# Side-chain swaps in a minibinder against a DUF4369 protein

The target was a DUF4369 domain-containing protein from Flavobacteriales.

Target sequence: MKKILTLMFCVGMFGQNFNTTNFDIDSNFSIIKNQITAEYSKRVINYAGNRYYFKKPQNALIFLFDGEKPINVKTNYNLLEQTFDIDAENNKTLKLLSNKVSRVSFAEKDFISIKGKFYELITETENFSLLADTFLELYEPNYTAGIQEKPDPTYRKNNSLLLYAKNKMKKIERRKKYLLSMFSKNMSKEINIYMKKNKISPGDNEDLSNLFFEFFKYLKF

Starting minibinder: SLSVEDLAGLSPREREAILVELAERVERGGPGSMDDEELLVLATLVASSRNQQRYQAVRRAVIRRLQ

Modelled complex:
């Protein structure tokens, strides 16, 4: 029998108040767990490699769209499922629901939910957000039938850079000509001067954030 | 001490005043003198702030302290 439903109701029954060794799980999580998480469907796919953003689970604050109090738990970003995994008792894993969770804040990284999907937050300003989308894609290796065994599929890690502004999401390419094309054509000279003066590198996220901050008014939507 | 629940009864101006005060305490002396609930209040106010970039260093300090 699958134990999925039992896990949803039993997280937070604890010796934790008596025997906590490393960290506390927020008691509010026990109360609202069933509202903001789900159990995974059965999975049968074998794979090679690491599915997680961080080497190990990290402490985070979870913010809700309609909740008042943030939840302090350990979690990790699952690059395959593109959500956050929380380990529960009996080797069960829960996932955060992106339509209930607005933000997951780690010490060095924030993730935000936009239209039902989590993105890594690089820069957040009043007018725009610079985001990253890091995920795994299935990759099936080539082989020679009759000579080699069919190898297991592997996953390839991908990373996209995005600009979110005025309720629109735009993929960014890290090339000067592409960046200039994102702005009104009559500003190209001024933007070139700015980029040269400030040594703006298309490969540097802080430089890109500064570029978009300076010339936001001239972005084409 | 101040709790996240206490924020519900406050005006936007009152919340901003608390945000500024708590953020300045962290910027001047670090989060070490704040209890966990004050840190959660600060994190909540930063997350709802219109000026997220201004308070990113404060947010990072709070999260590290809550570990």
């Amino acid at each position: 029998m699958k134990k999925i439903l039992t896990l949803m109701f039993c997280v937070g029954m604890f010796g934790q108040n008596f025997n906590t060794t490393n960290f506390d799980i927020d008691s509010n999580f026990s109360i609202i767990k069933n509202q903001i998480t789900a159990e995974y469907s059965k999975r049968v796919i074998n794979y090679a490699g690491n599915r997680y953003y961080f080497k190990k689970p990290q402490n985070a604050l979870i913010f809700l769209f309609d909740g008042e109090k943030p939840i302090n738990v350990k979690t990790n970003y699952n690059l395959l499922e593109q959500t956050f995994d929380i380990d529960a008792e009996n080797n069960k894993t829960l996932k955060l629901l992106s339509n209930k969770v607005s933000r997951v804040s780690f010490a060095e990284k924030d993730f935000i939910s936009i239209k039902g999907k989590f993105y890594e937050l690089i820069t957040e300003t009043e007018n725009f957000s610079l985001l990253a989308d890091t995920f795994l894609e299935l990759y099936e290796p080539n082989y020679t039938a009759g000579i080699q065994e069919k190898p297991d599929p592997t996953y390839r890690k991908n990373n996209s850079l995005l600009l979110y502004a005025k309720n629109k999401m735009k993929k960014i390419e890290r090339r000067k000509k592409y960046l200039l094309s994102m702005f009104s054509k009559n500003m190209s000279k001024e933007i070139n001067i700015y980029m040269k003066k400030n040594k703006i590198s298309p490969g540097d996220n802080e430089d890109l954030s500064n570029l978009f901050f300076e010339f936001f008014k001239y972005l084409k939507f | 001490s101040l709790s996240v629940e206490d924020l519900a009864g406050l005006s936007p101006r009152e919340r901003e005043a608390i945000l500024v005060e708590l953020a300045e305490r962290v910027e001047r002396g670090g989060p070490g003198s704040m209890d966990d609930e004050e840190l959660l209040v600060l994190a909540t106010l930063v997350a709802s702030s219109r000026n997220q970039q201004r308070y990113q260093a404060v947010r990072r300090a709070v999260i590290r302290r809550l570990q």

All structures and binding outcomes described here were predicted by computation, and none was measured.

1. The predicted affinity of the Val4Ala + Gln53Glu variant came out behind that of the starting design, which remained the template for further swaps. In the binder's first helix, Val4 had rested against target Lys69, while Gln53 in helix 4 had grazed target Thr123. The variant could not be placed reliably on the target. Shortening the valine may have cost nonpolar contact, or the new negative charge may have been unwelcome near target Glu124.

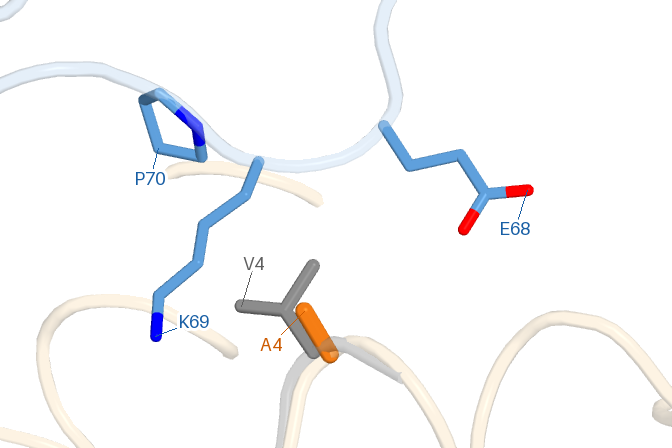
Val4Ala near target Glu68, Lys69 and Pro70, with the variant overlaid on the earlier pose, the old side chain gray, the new one orange and target residues blue. In every panel, a dashed line is a polar contact in that particular model; only those that persist from model to model count as bonds in the text.

2. Given Arg50Lys + Gln52Tyr, the variant was expected to far surpass the template in binding, and it became the new template. Loop residue 50 brushed target Glu126 both before and after. In helix 4, Gln52 had only skimmed target Arg103 and Glu124, whereas Tyr52 lay against Glu124. The binder shifted, and its Gln53 settled onto target Thr123. The broad ring plausibly covered this strand better, although the swaps were not tested separately.

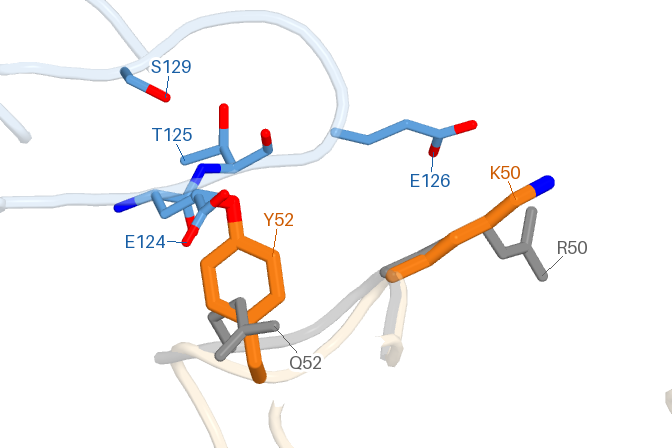
Arg50Lys + Gln52Tyr near target Glu124, Thr125 and Glu126, with the old binder overlaid on the new pose.

3. The Arg60Asn + Gln67Ser variant was predicted to bind less strongly than the template and was dropped. In helix 4, Arg60 had leaned on target Ala107, while Asn60 hydrogen-bonded to target Glu108 instead. At the binder's tail, Ser67 kept the contact with target Asn59 and added a hydrogen bond. The pose moved, and binder Arg64 transferred its packing from Ala107 to Glu108. The new hydrogen bonds perhaps could not repay the loss of a long, positive side chain beside an acidic loop.

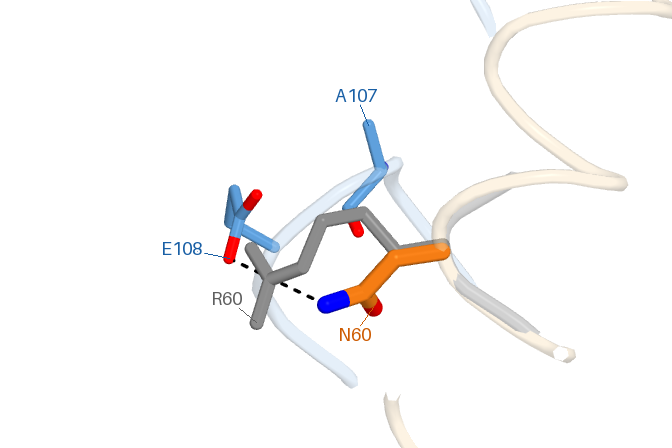
Arg60Asn beside target Ala107 and Glu108.

4. Ile63Phe + Arg64Tyr, applied to helix 4, yielded a much looser binder in the model and was not kept. Ile63 had nestled against target Leu61, Phe106 and Ala107, and Phe63 also reached Asn59, Ala60 and Ser105. Tyr64, however, made no lasting contact where Arg64 had formed a salt bridge with target Glu108. The binder shifted, gaining some contacts but losing the packing of its Leu40, Tyr52 and Gln53. The larger ring may have levered those residues away, compounding the lost charge pair.

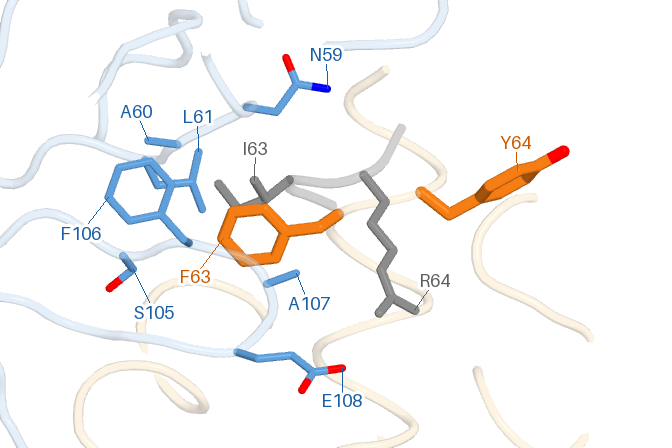
Ile63Phe + Arg64Tyr with target Asn59 to Leu61 and Ser105 to Glu108.

5. Set against the template, the computed affinity of Asp35Thr + Ala43Gly came out far behind, and both swaps were discarded. Asp35, in a loop, had no stable contact with the target, and Ala43 in helix 3 only lightly touched target Leu61 and Phe63. No dependable binding position emerged for the variant. Such sparse contacts do not explain the size of the loss, though glycine may have loosened helix 3.

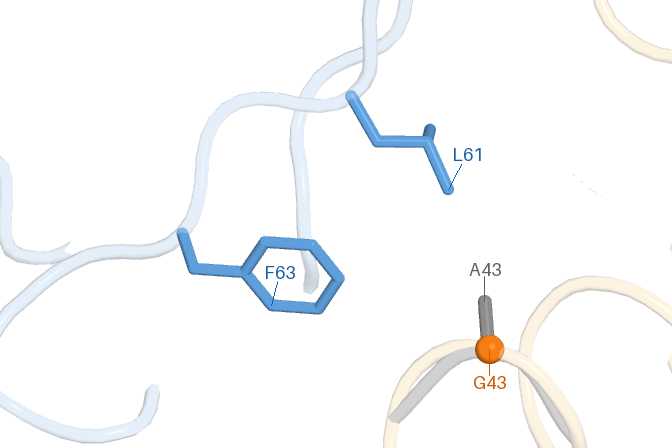
Ala43Gly near target Leu61 and Phe63, with the variant overlaid on the earlier pose.

6. With Arg25Lys + Ala47Ile, the variant was expected to fall far short of the template in binding, so the template stayed. Arg25 in helix 2 had not engaged the target, but Ala47 in helix 3 sat against target Phe63. The variant's placement was uncertain. A likely reading is that isoleucine, which branches close to the backbone, fitted poorly where a methyl group had met the aromatic ring.

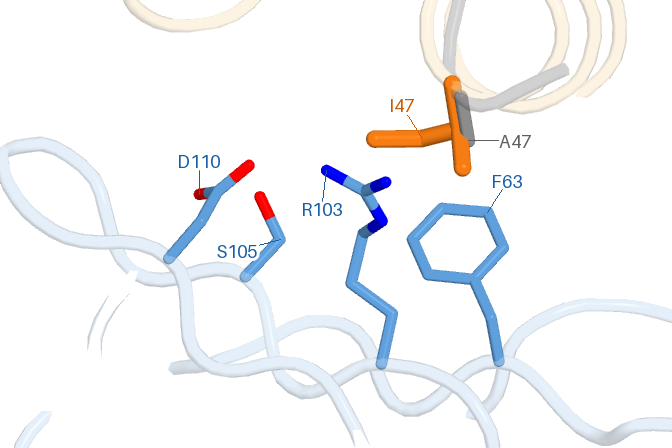
Ala47Ile with target Phe63, Arg103, Ser105 and Asp110.

7. The Ala43Leu + Ile63Val variant was predicted to bind much less strongly and was set aside. It adopted a different pose, in which Leu43 lacked even the light contact that alanine had made with target Leu61 and Phe63. Val63 still met target Phe106 and Ala107 but no longer reached Leu61. Adding bulk on helix 3 while trimming helix 4 may have spoiled the fit around this hydrophobic patch.

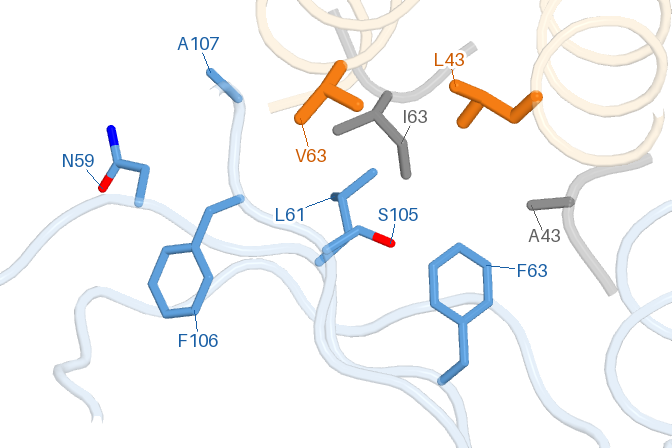
Ala43Leu + Ile63Val with target Leu61, Phe63, Phe106 and Ala107.

8. Asp35Gln + Glu38Trp produced a far looser predicted binder, leaving the template unchanged. Loop position 35 still had no steady partner. In helix 3, Glu38 had also lacked one, whereas Trp38 pressed against target Cys10 and Val11. As the pose shifted, binder Tyr52 gained a hydrogen bond to target Arg103, but Arg64 left target Ala107 and Leu66 left target Leu61. Reaching a new patch may have come at the expense of the established one.

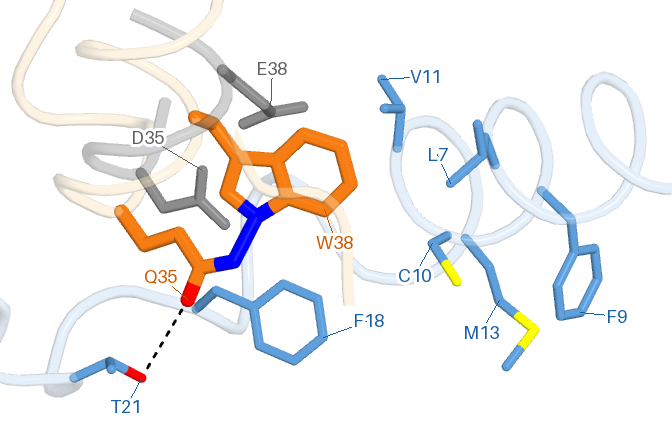
Asp35Gln + Glu38Trp with target Phe9, Cys10, Val11 and Phe18.

9. The modelled affinity of the Leu40Tyr + Gln67Ser variant came out ahead, making it the template. Leu40 in helix 3 had contacted target Leu61. In a shifted pose, Tyr40 kept that contact and extended to target Lys69 and Pro70, whose hydrocarbon portions suit an aromatic ring. Ser67 stayed against target Asn59, as glutamine had. The added contacts point toward the tyrosine, but neither swap was tried alone.

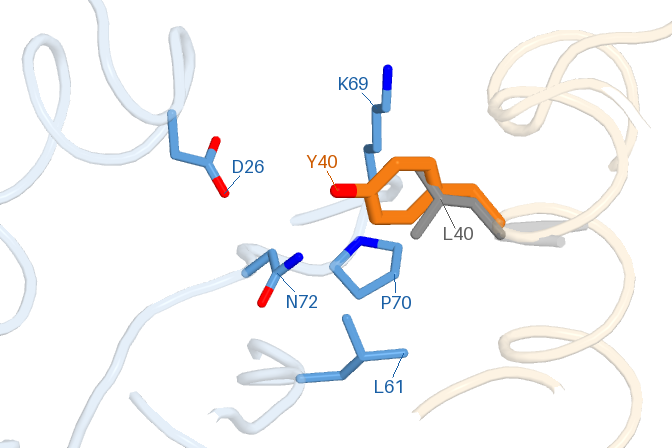
Leu40Tyr with target Leu61, Lys69, Pro70 and Asn72.

10. Given Ser3Thr + Ser48Glu, the variant was expected to surpass the template in binding, and both swaps were carried forward. Neither position 3, in the opening loop, nor position 48, in helix 3, held a steady target contact before or after. The pose adjusted, however: binder Lys50 settled against target Glu124 and Glu126 and formed a salt bridge with Glu124, while Tyr52 lost a hydrogen bond to target Asp110. The benefit was presumably indirect, and the contacts do not reveal which swap caused it.

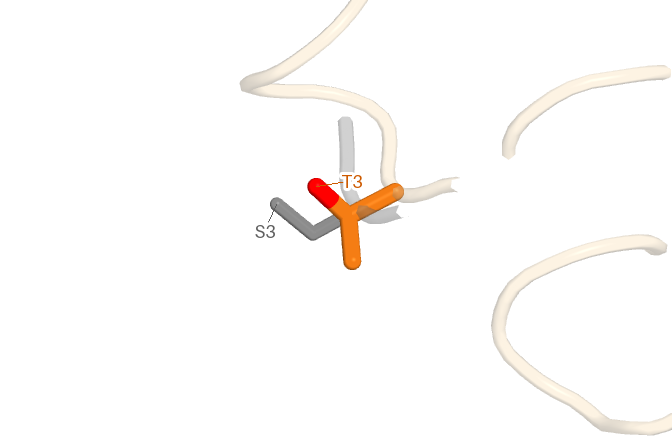
Ser3Thr, with no target residue near enough to be drawn.

11. The Asp36Arg + Ala47Leu variant probably bound less strongly, according to the prediction, and was not retained. Both swaps lay in helix 3. Unlike Asp36, Arg36 reached the target, touching Phe18 and hydrogen-bonding to Asn72. Leu47 lay against target Phe63 and Arg103 but lacked alanine's backbone hydrogen bond to Arg103. The binder moved, and despite gains elsewhere, its Lys50 lost packing against target Glu124 and Glu126, as did Tyr52 against target Asp110. Extra bulk at 47 may have displaced this nearby segment.

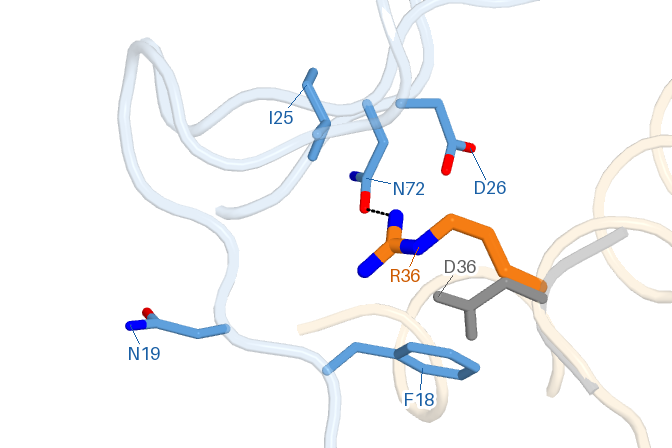
Asp36Arg near target Phe18, Asp26 and Asn72, with the old binder overlaid on the new pose.

12. Tyr40His + Leu66Thr yielded a much looser binder by computation and was dropped. Tyr40 had covered target Lys69 and Pro70. Leu66, in helix 4, had rested on target Leu61 while its backbone hydrogen-bonded to target Asn72. No trustworthy arrangement was found for the variant. Both replacements were smaller and more polar, so they plausibly offered too little hydrophobic surface.

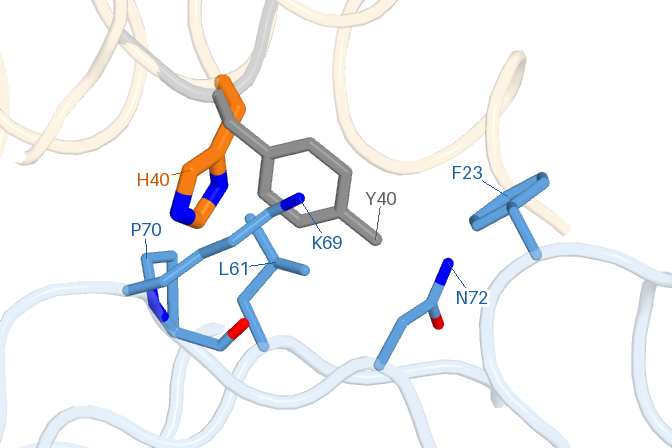
Tyr40His near target Leu61, Lys69 and Pro70, with the variant overlaid on the earlier pose.

13. The predicted affinity of Lys50Gln + Tyr52Ala came out far behind that of the template, which was kept. Gln50 still touched target Glu126, but being neutral, it lost the salt bridge to Glu124. Tyr52 had spread across target Asp110, Leu121, Thr123 and Glu124, with a backbone-to-backbone hydrogen bond to the last, whereas Ala52 merely grazed Glu124. The charge pair and the ring together appeared to anchor this side of the interface.

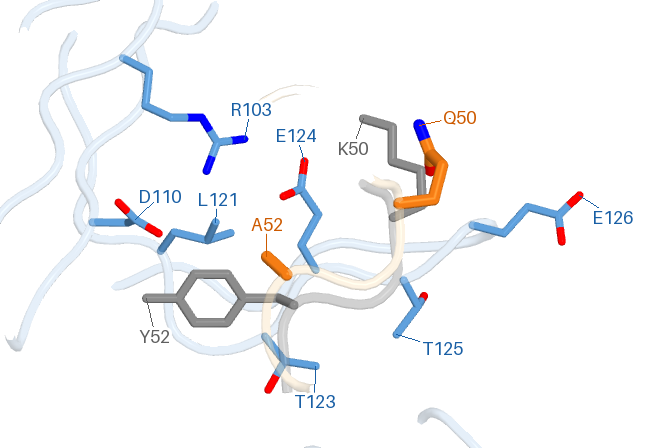
Lys50Gln + Tyr52Ala with target Asp110, Leu121, Thr123, Glu124 and Glu126.

14. Carrying Tyr40Asp + Arg60Ala, the variant was expected to fall far short of the template in binding and was discarded. The swaps removed the ring that met target Lys69 and Pro70, along with an arginine that lay across target Ala107 and Glu108 and by now formed a salt bridge with Glu108. The variant could not be positioned with confidence. Either loss could have mattered, and a negative charge near Lys69 apparently did not compensate.

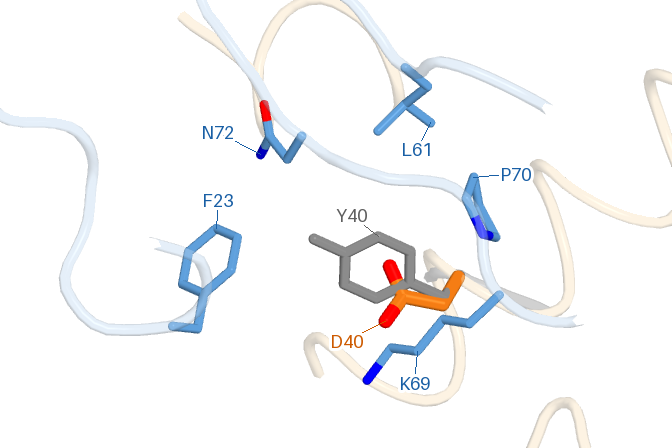
Tyr40Asp near target Leu61, Lys69 and Pro70, with the variant overlaid on the earlier pose.

15. The Val4Tyr + Leu66Asp variant was modelled as binding much less strongly, and the template stood. Tyr4 kept valine's contacts with target Glu68 and Lys69, added Pro70, and hydrogen-bonded to the backbone of Gly67 and Glu68. Asp66 met target Phe23 and hydrogen-bonded to Asn72 but gave up Leu61, and binder Ser67 came away from target Asn59. Putting a charge beside the hydrophobic patch may have outweighed whatever the tyrosine added.

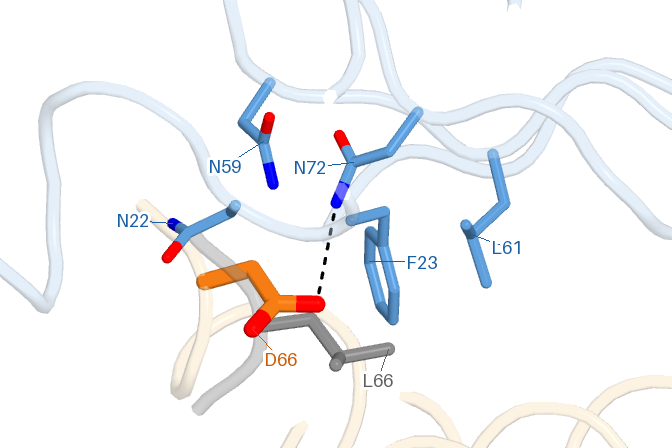
Leu66Asp with target Phe23, Asn59, Leu61 and Asn72.

16. Glu37Val + Arg60Glu, applied to the template, gave a far looser predicted binder and was not kept. In helix 3, Glu37 had formed a salt bridge with target Lys69, but Val37 found no lasting partner. Glu60 remained against target Ala107 yet lost arginine's salt bridge to Glu108. Gains elsewhere, including a hydrogen bond from binder Ser67 to target Asn59, seemingly could not replace the complementary charges.

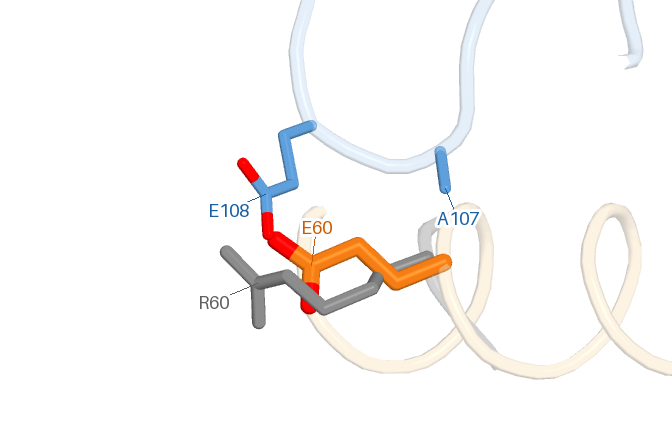
Arg60Glu beside target Ala107 and Glu108.

The best design overall was variant 10, which carried Ser3Thr + Leu40Tyr + Ser48Glu + Arg50Lys + Gln52Tyr + Gln67Ser. It was predicted to bind far better than the starting design, with a confidently modelled interface.

Final sequence: SLTVEDLAGLSPREREAILVELAERVERGGPGSMDDEELYVLATLVAESKNYQRYQAVRRAVIRRLS

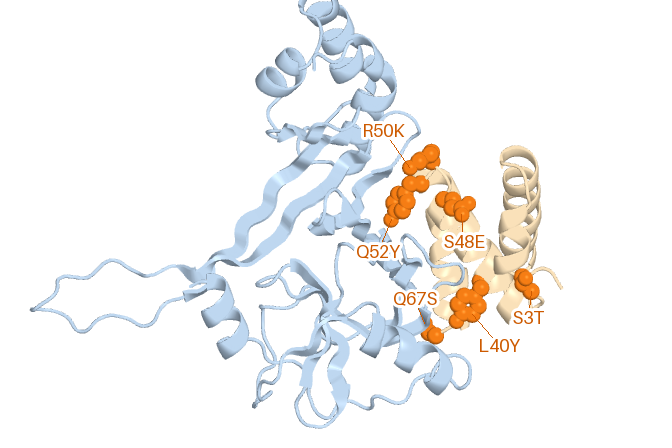
The whole final complex, with the target pale blue, the binder pale orange and side chains that differ from the start as orange spheres.

Against this target, the predictions favor a closely fitted hydrophobic center: binder Ile63 and Leu66 on target Leu61, Ala47 on target Phe63, and a small Ala43 alongside. They also favor binder tyrosines at 40, against target Lys69 and Pro70, and at 52, across target Asp110, Leu121, Thr123 and Glu124. Around these, they prefer complementary charges, pairing binder Glu37 with target Lys69, Lys50 with Glu124, Arg59 with Asp110, and Arg60 and Arg64 with Glu108.

The predictions disfavored variants that resized binder positions 43, 47 or 63, made 66 polar, replaced either tyrosine with something smaller, or gave up salt bridges. New peripheral contacts did not rescue variants that lost established ones. Because every variant combined two swaps, these preferences are inferences about individual positions, and the contributions of binder Thr3, Glu48 and Ser67 remain especially uncertain.